Side-chain swaps in a nanobody against SsgA

The target is the sporulation protein SsgA from Nocardioides, possibly a single domain of it: MREIISDVAVDVTMYCRDLDGQCYELDAVLGYARSDAFAVTMTFGDVDPLVTWTFGRDLLMRGITHPIGEGDVRICPSLNDDGVAIVQIELCSPDGHLLLETRTDDITHFIGRTVDVCPPGVEAEHLDVDQMIAQLLEI

The starting binder is a nanobody (VHH): EVQLVESGGGLVQPGGSLTLSCAASGFTLSTHELAWYRQAPGKKRELVAFILLFDIRIYMDSVKGRFTISRDNAKNSVYLQMNSLRAEDTAVYYCAARNSWGGLESWGQGTLVTVSS

Numbering runs sequentially along each chain, without an antibody scheme, and residues belong to the binder unless labelled as the target's. Every structure and binding outcome here comes from computational prediction rather than measurement.

The site consists of several strands and their loops. In CDR2, L52, F54 and I56 cover a hydrophobic patch that includes target C16, L26, F44, V51, W53, L91 and L98. Y37, R45, F50 and R98 surround the stretch from target R17 to D20, while T31, L53, S100 and W101 meet target D95 to H97. Each step alters the incumbent, the best design so far, and is compared with it.

Step 1, R98Y/S100T in CDR3, scores far below the start. R98 had hydrogen-bonded to the backbone of target R17 and D18 and lain against target L19, while S100 touched target G96. The variant cannot be placed reliably. Tyrosine probably cannot reproduce arginine's hydrogen bonds, though either swap may contribute.

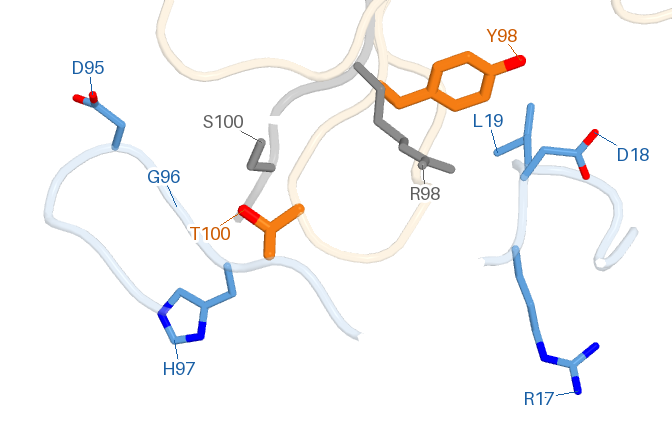
R98Y/S100T near target R17 to L19 and D95 to H97, with old side chains gray, new ones orange and target residues blue. Here and below, any dashes link polar atoms that lie close in one sampled model; only those that persist from model to model count as bonds in the text.

Step 2 is S100F, which comes out about level with the start and is not kept. Its contact shifts from target G96 to D95, while T31 loses target D95 and L52 loses target C16. A ring apparently fits here without offering a net gain.

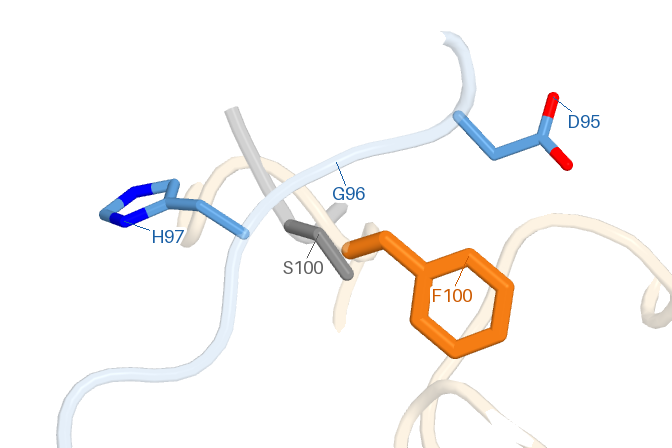
S100F beside target D95, G96 and H97.

In step 3, L52E/D55E in CDR2 is computed to be unfavorable. L52 had rested on target C16 and L98, and D55 only grazed target V51. No dependable binding geometry emerges, but a charge on the hydrophobic patch is a plausible cost.

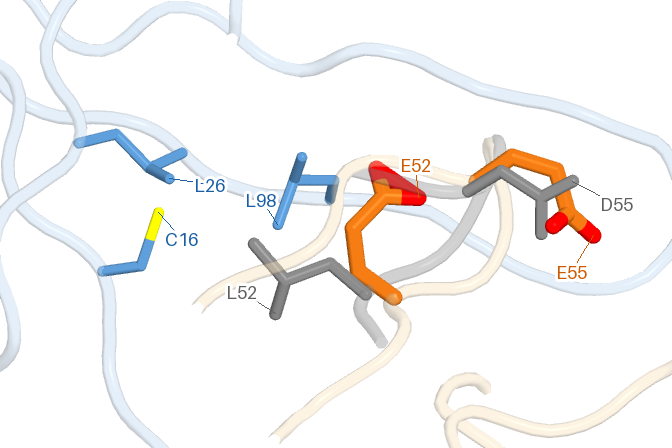
L52E/D55E with target C16, L26 and L98.

Step 4 makes F50L/R98S, and predicted binding is weaker. Position 50 in CDR2 exchanges target D18 and L19 for target Y24, and the short serine keeps none of arginine's contacts. Y37 also lets go of target L19, so a looser hold on this loop is the likely problem.

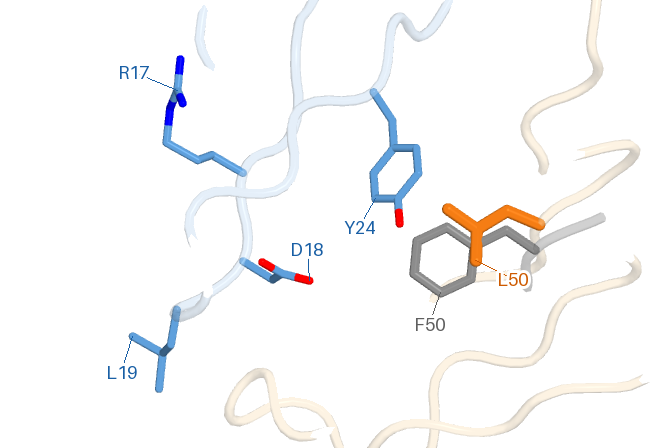
F50L with target R17, D18, L19 and Y24.

Step 5, L53A in CDR2, comes out ahead in the prediction and becomes the incumbent. Leucine sat against target G96 and H97, whereas alanine just brushes target H97 and L98. Neighboring F54 now reaches target G96 and H97, although it gives up target S93, and T31 and W101 lose target D95. Trimming one side chain may let the adjacent ring settle better.

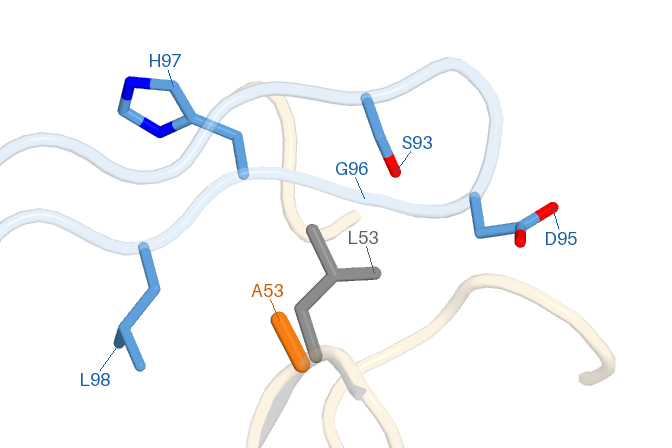
L53A near target G96, H97 and L98.

In step 6, Y59E/E105A scores above the incumbent, and both swaps are carried forward. In CDR2, E59 retains tyrosine's backbone hydrogen bond to target D46 and its contact with target V47. In CDR3, A105 fits against target L19, which glutamate hardly reached, and framework M60 picks up target Y24. A nonpolar group may suit a leucine flanked by aspartates better than another acid does, but the two swaps are not separated.

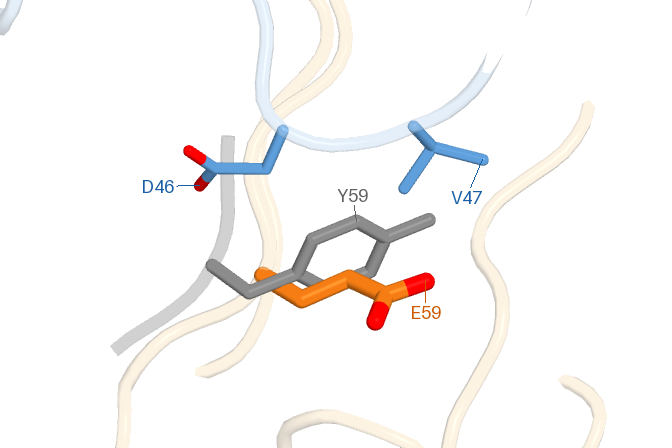
Y59E beside target D46 and V47.

Step 7 introduces F54R/A105P, and predicted binding is much weaker. F54 had nestled among target W53, L91 and D95 to L98. Arginine gains a salt bridge to target D95 and a hydrogen bond to target S93, but loses both leucines. P105 still meets target L19, while the backbone bonds from R57 and E59 to target D46 disappear. The polar gains may not repay the lost hydrophobic contact, and proline may also strain CDR3.

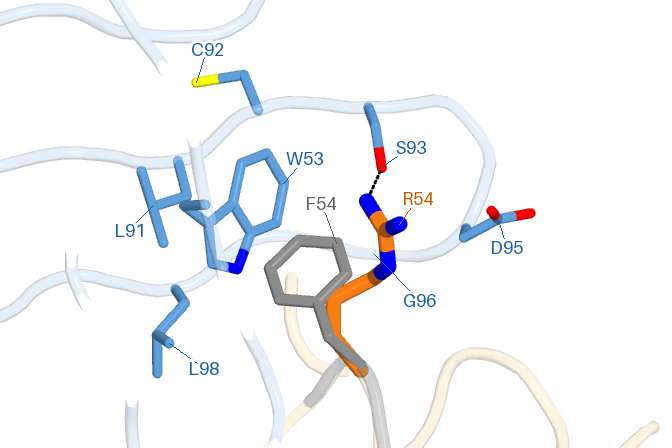
F54R among target W53, L91, S93, D95 and L98.

Step 8, F54Y/R98F, falls far behind in the prediction. With no trustworthy placement for the variant, we can reason only from the old contacts. Phenylalanine cannot donate R98's side-chain hydrogen bonds to the target backbone, and tyrosine brings a hydroxyl into F54's largely nonpolar surroundings.

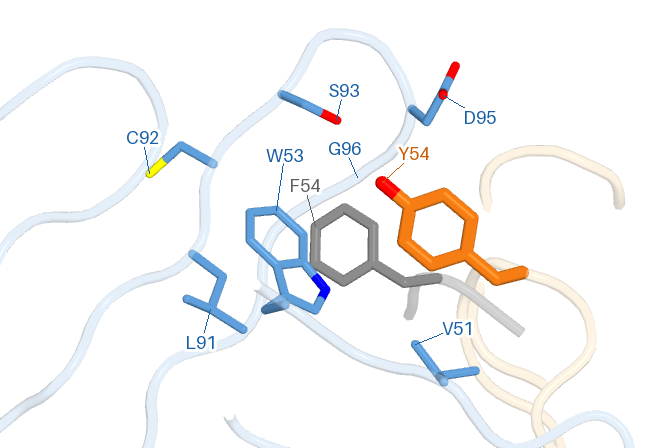
F54Y, laid onto the earlier design's pose, near target V51, W53, L91 and S93.

In step 9, D55L/S100Q is computed to be strongly unfavorable. L55 finds no lasting partner. In the incumbent, S100 lies against target H97 and bonds to its backbone, and glutamine keeps only a separate bond made through its own main chain. L52 also loses target L26, and both backbone bonds to target D46 go. Since phenylalanine was tolerated at 100 in the starting design, size alone is a doubtful explanation.

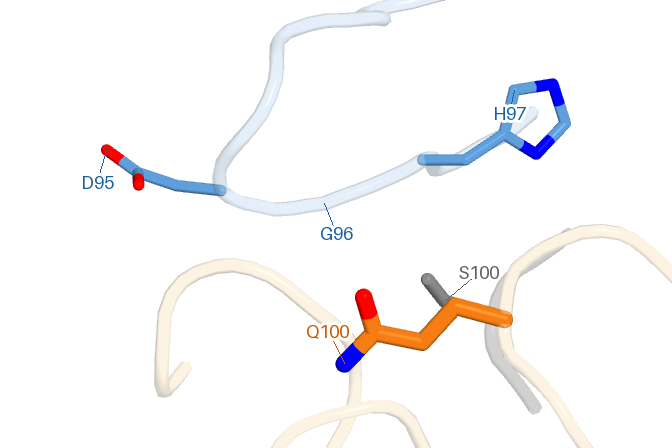
S100Q beside target D95, G96 and H97.

Step 10, T31K/E33L in CDR1, scores far below the incumbent. Both positions had only marginal contacts. Now K31 bonds to the backbone of target P94 and leans on target D95, while L33 meets target L19. However, framework Y37 loses its packing against target L19 and D20 and its backbone bond to the latter. The new contacts may come at the expense of more useful ones.

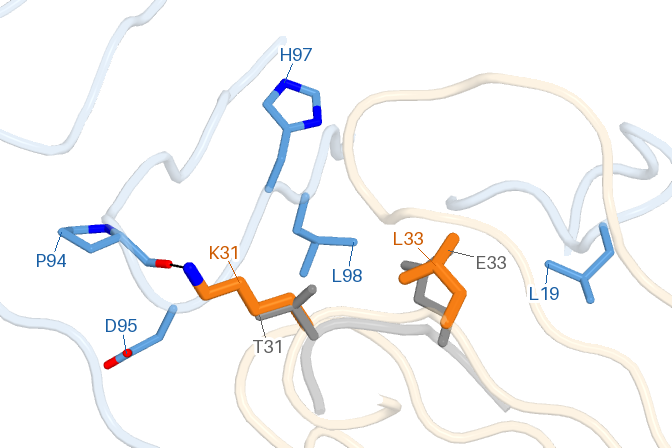
T31K/E33L with target L19, P94, D95 and H97.

With R57H in CDR2, step 11 comes out behind in the prediction. The main-chain hydrogen bond between position 57 and target D46 is lost, histidine finds no stable contact, and E59 releases target D46 and V47. This edge of CDR2 appears to shift, though the contacts do not show why histidine would move it.

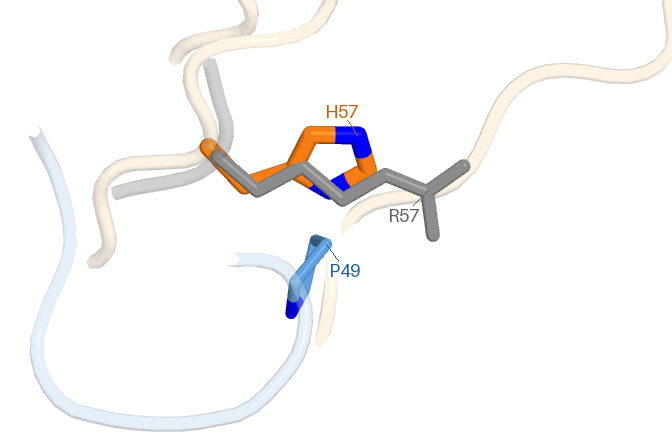
R57H near target P49.

Step 12 is I56Y, which weakens predicted binding. Isoleucine touched target F44 and V51. Tyrosine keeps the first, exchanges the second for target L98 and hydrogen-bonds to target W53. Meanwhile, Y37 and R57 each lose a hydrogen bond and L52 moves from target L26 to L98, suggesting that the larger ring nudges the binder out of position.

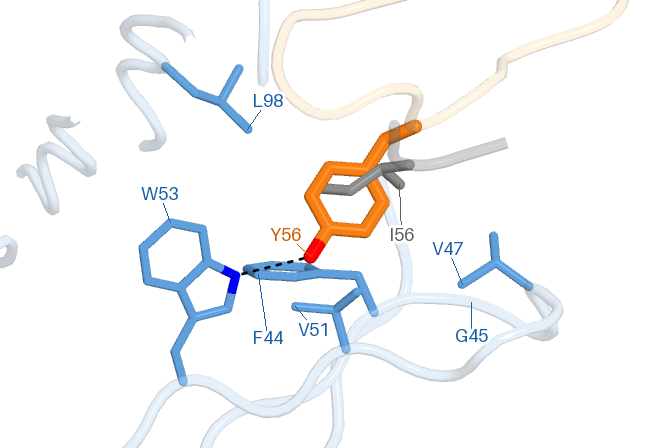
I56Y among target F44, V51, W53 and L98.

Step 13, L52H/I56T, is computed to be highly unfavorable. L52 had covered target C16 and L26, and I56 target F44 and V51. The variant's position is uncertain, but both swaps add polarity where the target seems to prefer hydrocarbon.

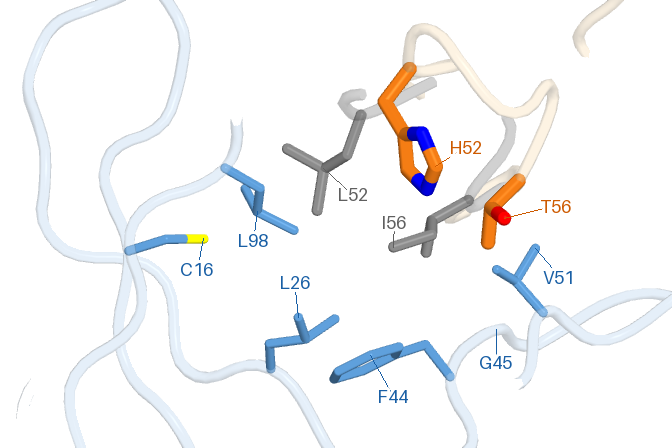
L52H/I56T, laid onto the earlier design's pose, with target C16, L26, F44 and V51.

In step 14, R57I/I58L gives stronger predicted binding, and both swaps join the incumbent. I57 loses the main-chain bond to target D46 and only skims target L26, while L58 keeps target Y24 but leaves target L26. I56 takes up that leucine as L52 moves from it to target L98. R98 gains a bond to the backbone of target L19, and Y37 releases target D20. Repacking of the hydrophobic patch may explain the gain, and the bond from 57 is evidently dispensable here.

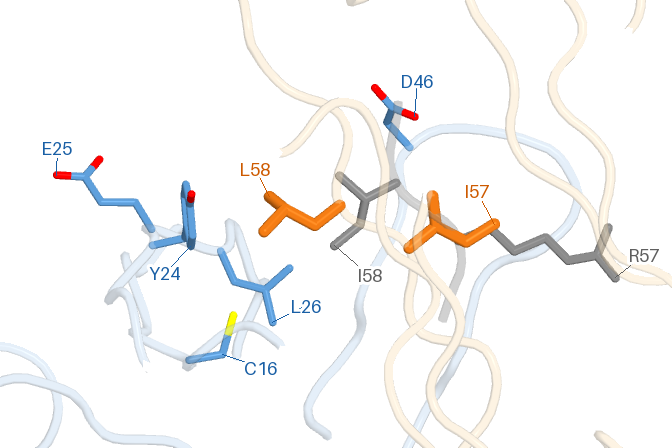
R57I/I58L near target Y24, L26 and D46.

Step 15, F54M, scores below the incumbent. Methionine keeps target W53, L91 and G96 and adds target C92 and S93, but loses target D95, H97 and L98. A flexible hydrophobic chain probably fills this space less well than a flat ring.

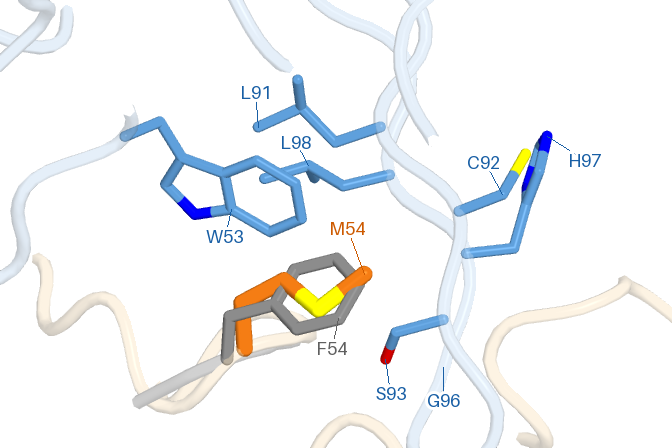
F54M among target W53, L91, C92, S93 and G96.

The best design carries L53A/R57I/I58L/Y59E/E105A, scores far above the start and has a confidently predicted interface: EVQLVESGGGLVQPGGSLTLSCAASGFTLSTHELAWYRQAPGKKRELVAFILAFDIILEMDSVKGRFTISRDNAKNSVYLQMNSLRAEDTAVYYCAARNSWGGLASWGQGTLVTVSS

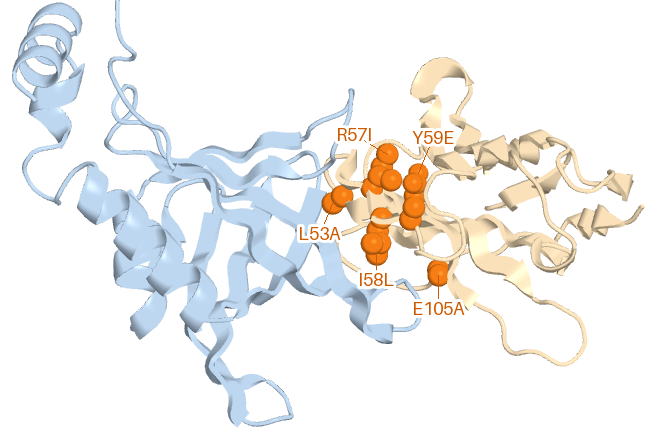
The whole final complex, with the target pale blue, the binder pale orange and side chains that differ from the start as orange spheres.

The predictions favor a hydrophobic CDR2 core: phenylalanine at 54 against target W53, L91 and L98, aliphatic residues at 52 and 56, and a small alanine at 53. Around target D18 to D20, they favor keeping Y37 and R98 for hydrogen bonds, R45 for a salt bridge and F50 for packing. L47, L58 and M60 cover target Y24, and S100 and W101 meet target H97. E59 with A105, and I57 with L58, are supported only as pairs.

The predictions argue against methionine at 54, tyrosine at 56 and histidine at 57. With less certainty, because the swaps came in pairs, they also disfavor polar groups at 52, 54 or 56, replacing R98, and CDR1 changes that cost Y37 its contacts. Judge each new contact together with whatever it displaces.